# Substitutions in a helical minibinder against an Acetobacteraceae oxidoreductase

Target, an oxidoreductase from Acetobacteraceae (possibly a single domain of it): MKRLELGGRSVATPATVEAVPFAELETMPGARGVILSPEIDFPQIAPFLDRLDLVVVIFPLFRDGRGFTQARAVREYGKFGGEIRASGHVLPDQANYLRRCGVDAVMLPDEADEAPWRRELARFHTAYQPSVLDGPLGALRRKIG

Starting binder, 73 residues: SEEEERERILRAFDAVLRLFERLAKALGDPELRELIKMQGRSGRRRARRAASPEEALQIVIRALDIIAEEFEQ

Predicted starting complex, target first:
């Protein structure tokens, strides 16, 4: 599997961080990544988000949209600042919608053609977003040099 | 060195988090205080493991953006 960046705001998770199935989180307290099968809803994952660096949402079928809802909830309600990856049956046409749902990257087969993905992302340029760089983050930059 | 730069980033991050904590306490908003704690723990953890100081900075900026957005509702 290879990782293709969608242009999100989160930094890529180090390769040493392994994602474990949600059912195993309680038995693996050192795990920093989780795999969410589509039936896992936001209230179930919410208590764990503080310790996690990586959330992987799974698309078992093209028509199964629950992974979009999961990613959106983890970002919007969970306030998760770590990486969200999508895996499974995803198509290049979905690239910008995945990004808008808060997904940072897709996992593709090693042989997959990345060009359609890059063309879709190029069609909808990420516009400059207002940020705290004009306020508190500007102060942070000044403090660190 | 990169390690010195990373430590400066983390110290500045903690300083800004303390300011946000004081604001949240003054507002009497325990949910904002919990958010600031969450972002502080996860942000420090990820920034220490970042491949470069530049990535560490991106991580802490993201954490502060999340907090700032909640102050605006």
């Amino acid at each position: 599997m290879k990782r293709l960046e969608l242009g999100g705001r989160s930094v890529a998770t180090p390769a040493t961080v392994e994602a474990v199935p949600f059912a195993e989180l309680e038995t693996m307290p050192g795990a920093r990544g989780v795999i969410l099968s589509p039936e896992i809803d936001f209230p179930q994952i919410a208590p764990f988000l503080d310790r996690l660096d990586l959330v992987v949402v799974i698309f078992p079928l093209f028509r199964d949209g629950r992974g979009f809802t999961q990613a959106r909830a983890v970002r919007e309600y969970g306030k998760f600042g770590g990486e969200i990856r999508a895996s499974g049956h995803v198509l290049p046409d979905q690239a910008n919608y995945l990004r808008r749902c808060g997904v940072d990257a897709v996992m593709l087969p090693d042989e997959a053609d990345e060009a359609p993905w890059r063309r879709e992302l190029a069609r909808f340029h990420t516009a400059y977003q207002p940020s705290v760089l004009d306020g508190p983050l500007g102060a942070l930059r000044r403090k660190i040099g | 060195s990169e390690e010195e730069e990373r430590e400066r980033i983390l110290r500045a991050f903690d300083a800004v988090l303390r300011l946000f904590e004081r604001l949240a306490k003054a507002l009497g908003d325990p949910e904002l205080r919990e958010l600031i704690k969450m972002q502080g723990r996860s942000g420090r953890r990820r920034a220490r493991r970042a491949a470069s100081p530049e990535e560490a900075l991106q991580i802490v900026i993201r954490a502060l953006d999340i907090i700032a957005e909640e102050f605006e509702q």

The site combined charged and nonpolar surfaces. In the starting design, binder helix 2 lay against the target's R32, L49–D53 and K79–G82 region. Helix 3 reached target R9, V11, K79, L137 and I144, while helix 1 touched P136 and I144. All structures and binding outcomes described here were computed, and none was measured in an assay.

Each mutant was built from, and compared with, the best design then available, called the reference. Substitutions always refer to the binder.

## 1. A15T/R45I/E55F

Within the binder, the A15T/R45I/E55F change greatly decreased predicted affinity for the target. No reliable binding arrangement emerged. In the reference, R45 on helix 2 formed a salt bridge with target D53 and hydrogen bonds to the backbone of D50, R51 and L52, none of which an isoleucine side chain can make. That loss was a plausible cause, but A15 (helix 1, grazing target K143) and E55 (helix 3, against target V11) changed too.

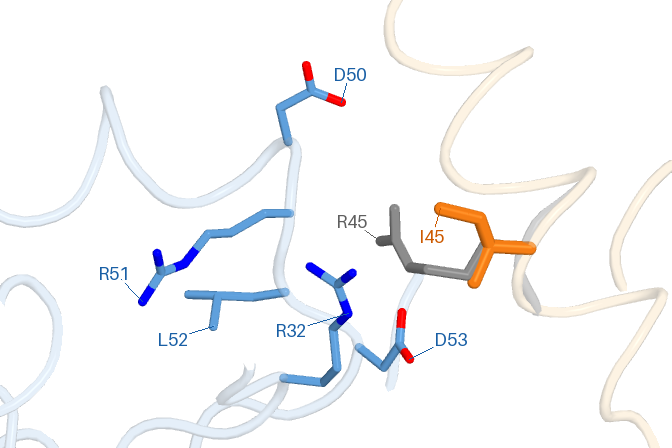
R45I laid onto the earlier pose near target R32 and D50–D53, with the old side chain gray, the new one orange and target residues blue. Dashes in these pictures mark polar contacts in a single prediction; some don't hold up in repeat predictions, and the text doesn't count them.

## 2. M38W/D65K

With M38W/D65K, the binder was predicted to bind far less avidly. The flexible M38 of helix 2 had rested against target L49 and D50, where a rigid indole might not fit. On helix 3, D65K replaced the acidic partner of target R9 with a like charge. Either could explain why the mutant could not be placed with confidence.

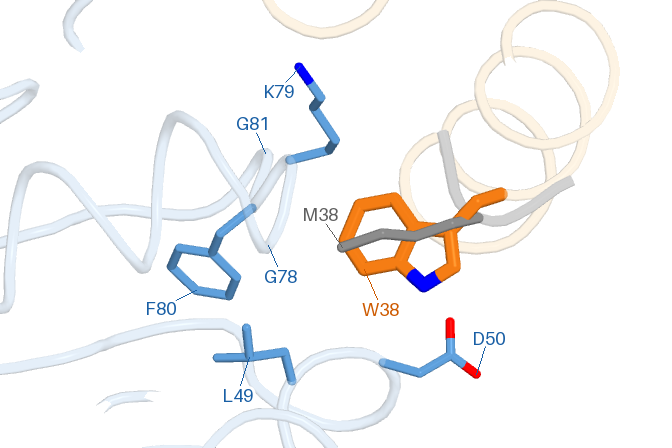
M38W beside target L49, D50 and G78–G81.

## 3. R41K/Q58Y/D65E

The complex bearing R41K/Q58Y/D65E was predicted to be much looser than the reference, and its geometry was uncertain. Binder R41 and D65 had formed salt bridges with target D50 and R9. Both substitutions preserved charge but altered reach, while Q58Y put an aromatic ring beside target V11 on helix 3. Conserving charge was not sufficient in this combination.

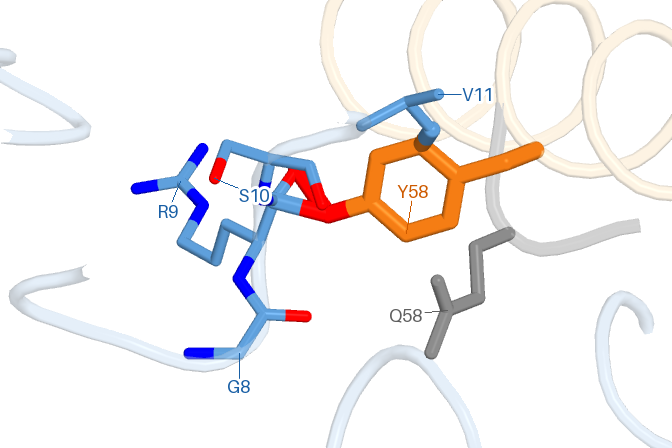
Q58Y beside target G8–V11.

## 4. I61V/A68G

Under I61V/A68G, predicted affinity held roughly steady, and the reference was kept. On helix 3, I61 had touched target L137, whereas the shorter valine touched V132. One nonpolar contact apparently stood in for another. Position 68 made no lasting target contact as either alanine or glycine.

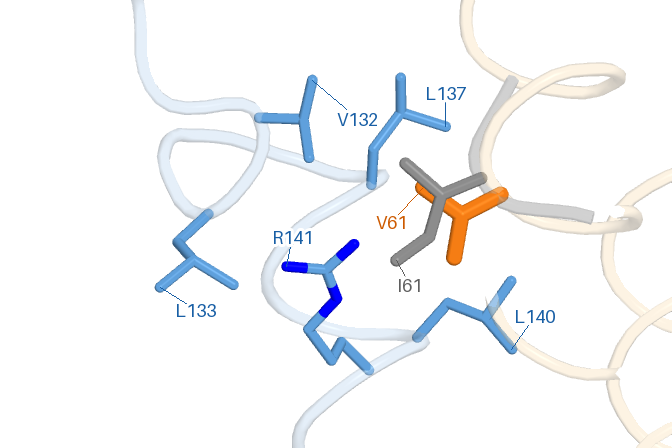
I61V among target V132, L133, L137, L140 and R141.

## 5. L35K

The L35K change sharply decreased the binder's computed affinity and left no dependable model of the complex. L35, on helix 2, had lain against target K79, whose long hydrocarbon stem can pair with a nonpolar side chain. A lysine here probably weakened that contact and brought positive charges together. As the only substitution, it accounted for the outcome.

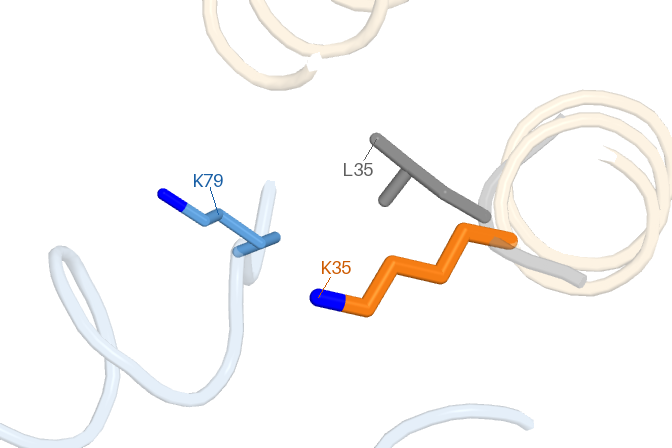
L35K laid onto the earlier pose beside target K79.

## 6. M38Y/D65G/I66V

With M38Y/D65G/I66V, the binder was expected to bind much less avidly. Tyrosine put a ring where methionine had met target L49 and D50. Glycine removed the salt bridge to target R9 and may have destabilized helix 3, and valine shortened the side chain that had touched target K79. The mutant had no well-defined placement, and these effects could not be separated.

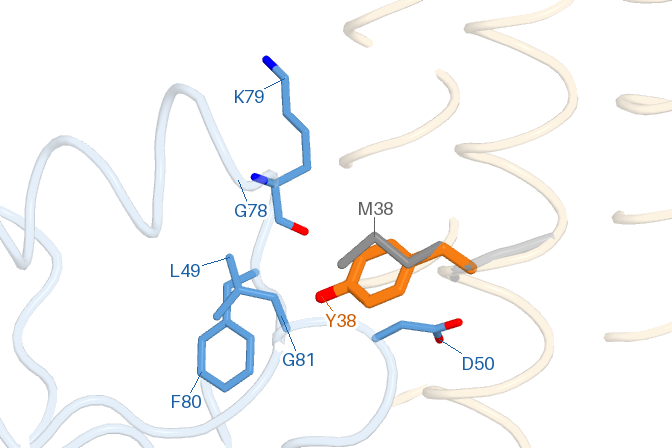
M38Y laid onto the earlier pose near target L49, D50 and G78–G81.

## 7. M38N/D65W/E70Y

The modelled complex bearing M38N/D65W/E70Y was far looser than the reference, with no trustworthy binding geometry. Binder D65 and E70, both on helix 3, had paired with target R9 and K79, and aromatic replacements could preserve neither salt bridge. Asparagine also offered target L49 less nonpolar surface than methionine. Every mutant altering M38 had also altered D65, so their contributions remained entangled.

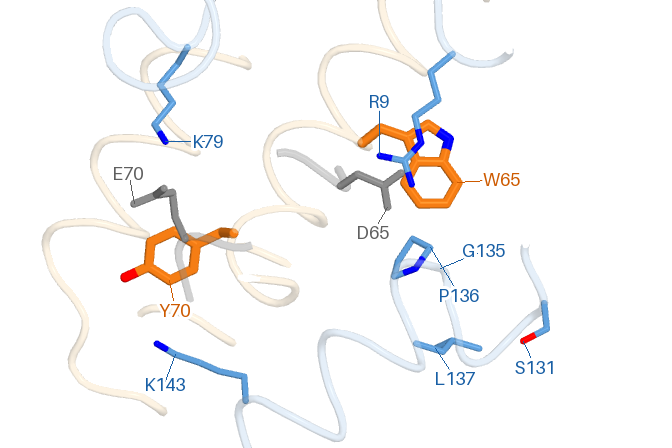
D65W and E70Y with target R9, K79, S131 and G135–L137.

## 8. R41L/E55I

Under R41L/E55I, predicted affinity went down steeply, and the binder could not be reliably positioned. Isoleucine at position 55 might suit the nonpolar target V11, but leucine at position 41 could not keep the salt bridge to target D50. Loss of that pair was a reasonable, though untested, explanation.

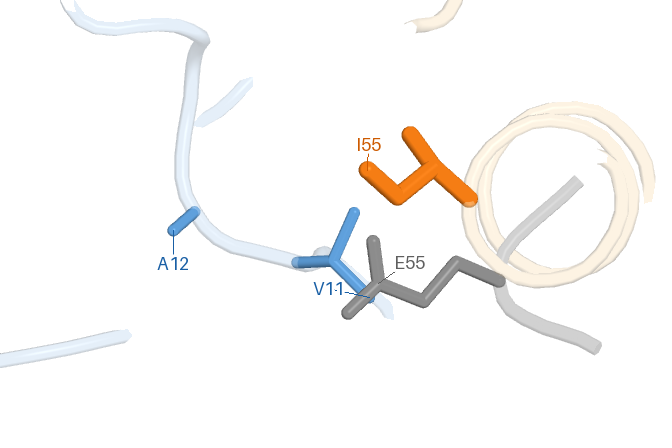
E55I beside target V11 and A12.

## 9. I59Q/R62H

The I59Q/R62H change did not appreciably alter predicted affinity, so the reference stood. On helix 3, glutamine retained the contact of I59 with target V11. R62 had sat near the like charges of target R9 and R75. The largely neutral histidine relieved this, touched R9 and G81, and hydrogen-bonded to S10 and the G81 backbone. Binder R46 also gained a salt bridge to target D53, and binder L64 reached target V132. The contacts did not explain why these gains brought no net benefit.

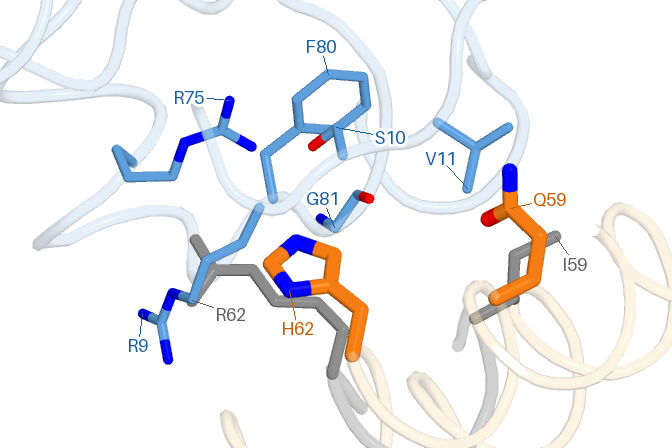
R62H and I59Q near target R9–V11, R75, F80 and G81.

## 10. F20N/R46Y

With F20N/R46Y, the binder was predicted to bind far less avidly. F20, on helix 1, had contacted target P136, and a small polar asparagine may have weakened both this contact and the binder's own fold. On helix 2, tyrosine removed the positive charge of R46, which had lain against target D53 and G82. No convincing complex was obtained to distinguish these possibilities.

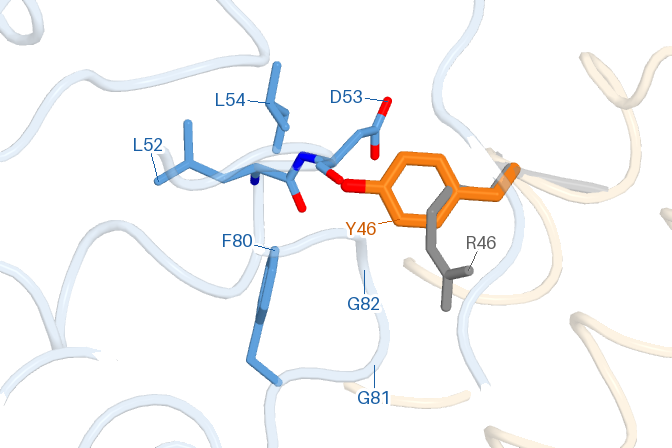
R46Y laid onto the earlier pose near target L52–L54 and F80–G82.

## 11. I61A

The complex bearing I61A was predicted to be tighter than the reference. Alanine gave up the contact with target L137 and only brushed V132, so the benefit seemed to arise elsewhere on helix 3. Binder L57 gained contact with target R141. Binder R62 left the like-charged target R9 and settled against G81, hydrogen-bonding to its backbone. Removing bulk may have let the helix seat differently, a shift for which the valine of mutant 4 was perhaps still too large. This mutant became the reference.

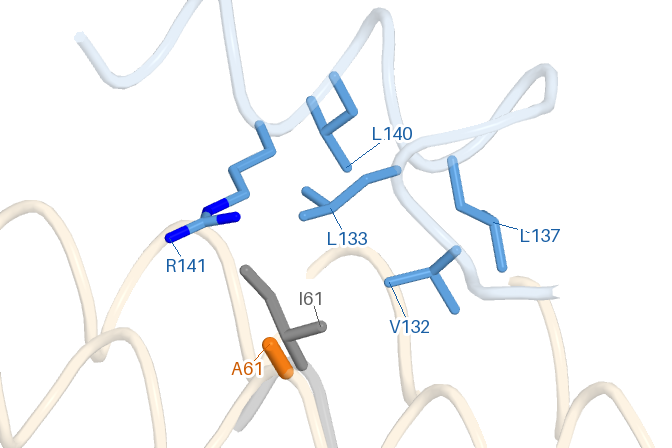
I61A among target V132, L133, L137, L140 and R141.

## 12. E34A/E55D/E72A

Under E34A/E55D/E72A, predicted affinity went up, and all three substitutions were carried forward. Aspartate 55 kept the contact with target V11, while positions 34 (helix 2) and 72 (helix 3) had no persistent target partner before or after. The contacts therefore did not explain the gain. Reduced negative charge or alanine's preference for helices may have contributed, but no substitution could be credited individually.

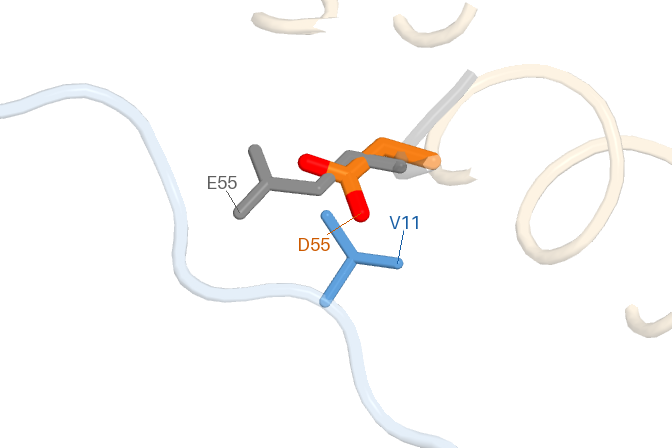
E55D beside target V11.

## 13. R45Y/R46Y/L64F

The R45Y/R46Y/L64F change greatly decreased computed affinity and left the binding mode unresolved. Binder R45 had paired with target D53 and bonded to the D50 and L52 backbone, while R46 lay against D53 and G82 and bonded to the G81 backbone. Tyrosines would poorly reproduce this network of charge and hydrogen bond donors. L64F also enlarged a helix 3 side chain resting on target V132, so the arginine replacements were not the only suspects.

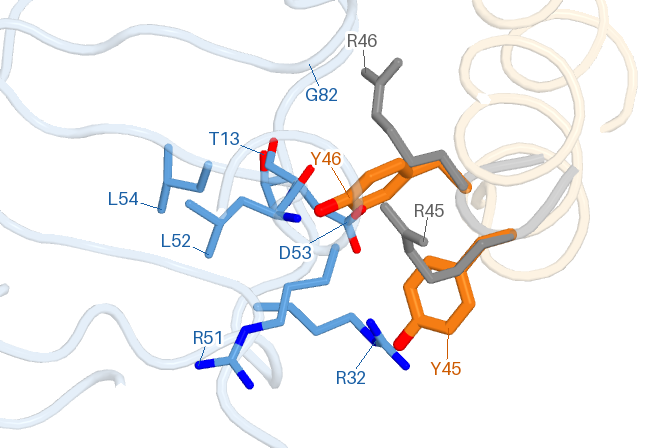
R45Y and R46Y laid onto the earlier pose near target R32, R51–L54 and G82.

## 14. L35Y/Q39A/D65R

With L35Y/Q39A/D65R, the binder was expected to bind much less avidly, and no credible placement was found. Two substitutions affected the hold of helix 2 on target K79: tyrosine replaced the leucine lying against it, and alanine removed the hydrogen bond from Q39 to its backbone. In this reference, binder D65 hydrogen-bonded to target S131 and the V132 backbone instead of pairing with R9. Arginine, a long donor, was unlikely to replace that short acceptor.

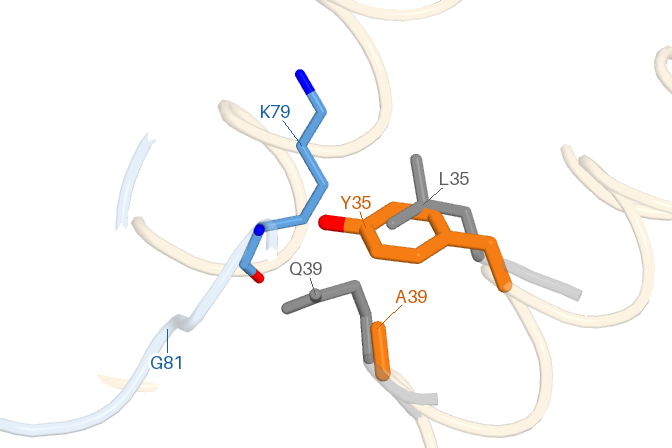
L35Y and Q39A laid onto the earlier pose beside target K79 and G81.

## 15. R41E

The complex bearing R41E was predicted to be far looser than the reference. The salt bridge to target D50 disappeared, and the glutamate found no stable partner. Binder R45, a helical turn away, also lost its hydrogen bond to the target L52 backbone. This single substitution suggested that the R41–D50 pair helped to position helix 2, with charge repulsion possibly adding to the penalty. The lysine and leucine mutants were consistent with a preference for arginine, although neither isolated it.

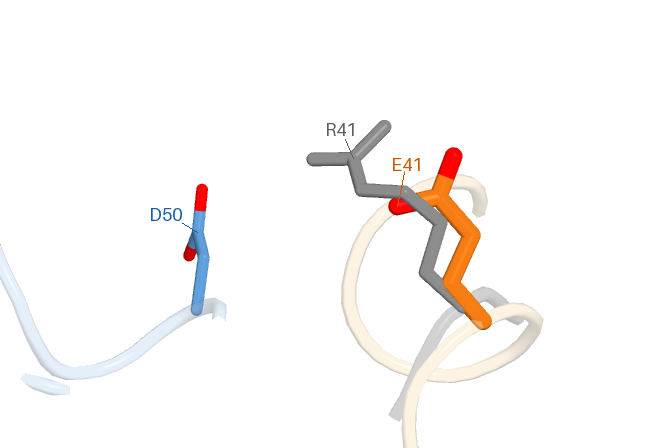
R41E beside target D50.

## 16. K25E/R49A

Under K25E/R49A, predicted affinity went up, and this mutant became the reference. R49, on helix 2, had formed a salt bridge with target D53 but also sat close to the positive target R32. Alanine lost both interactions and lightly touched target P14. Relief of repulsion may have outweighed the lost bridge, since binder R45 still engaged D53. However, K25E on helix 1, although it made no steady target contact, also changed the binder's charge and could have contributed.

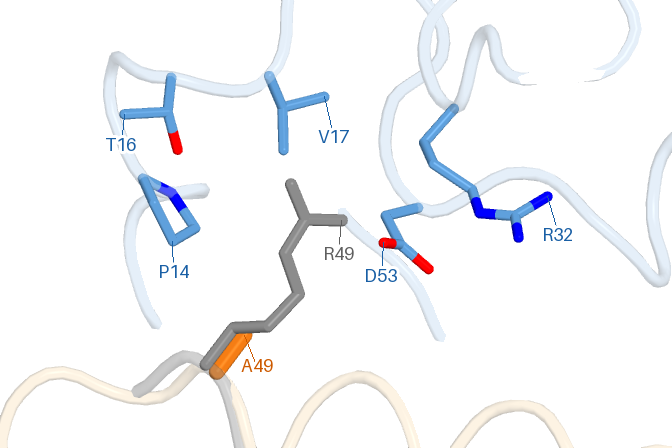
R49A near target P14, T16, V17, R32 and D53.

## 17. R8L/R45K

The R8L/R45K change markedly decreased predicted affinity. Lysine 45 kept only a hydrogen bond to the target R51 backbone, losing the D53 salt bridge and the bonds to D50 and L52. On helix 1, leucine 8 reached target L140 and K143, where arginine had made no lasting contact. Binder I9 and P53 also gained contact with target I144, and binder E5 bonded to the target G145 backbone. These additions did not compensate. Together with the isoleucine and tyrosine mutants, this suggested that position 45 needed arginine's branched hydrogen bonding group, although it was never changed alone.

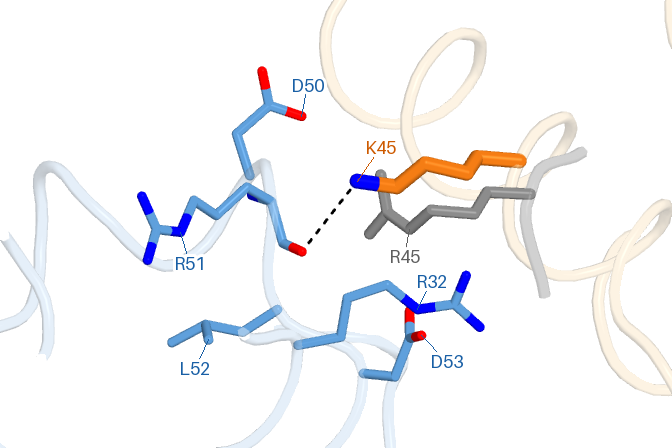
R45K near target R32 and D50–D53.

## The final design and what the target favored

The best design was mutant 16, which carried K25E/E34A/R49A/E55D/I61A/E72A. It had a confidently modelled interface and was predicted to bind far more strongly than the starting design.

Final binder: SEEEERERILRAFDAVLRLFERLAEALGDPELRALIKMQGRSGRRRARAAASPEDALQIVARALDIIAEEFAQ

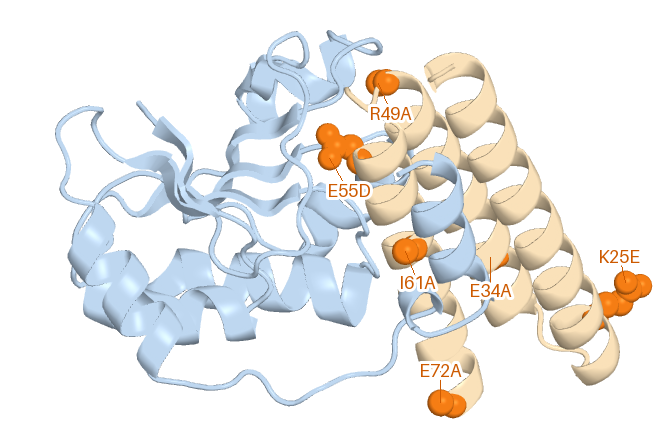
The final complex, with the target pale blue, the binder pale orange and side chains that differ from the start shown as orange spheres.

On helix 2, the predictions favored arginines at 41, 45 and 46, engaging target D50, D53 and the nearby backbone. They also favored retaining the nonpolar L35 against target K79, M38 against L49 and D50, and the hydrogen bond donor Q39 at the K79 backbone. The evidence was most direct for L35 and R41, which were each changed alone.

On helix 3, the predictions favored a small alanine at 61. In the final model, it lay with binder L57 and L64 against the target's nonpolar V132 and L133. The short acid D65 bonded to target S131 and V132, and binder I66 and E70 held target K79. Binder R62 bonded to the target G81 and G82 backbone and paired with D104, although histidine at 62 with glutamine at 59 had been tolerated earlier.

The predictions most clearly disfavored lysine at 35 and glutamate at 41, each facing a target residue of like charge. More tentatively, they argued against replacing R45, even with lysine, against keeping R49 beside target R32, and against introducing aromatic rings at established contact positions.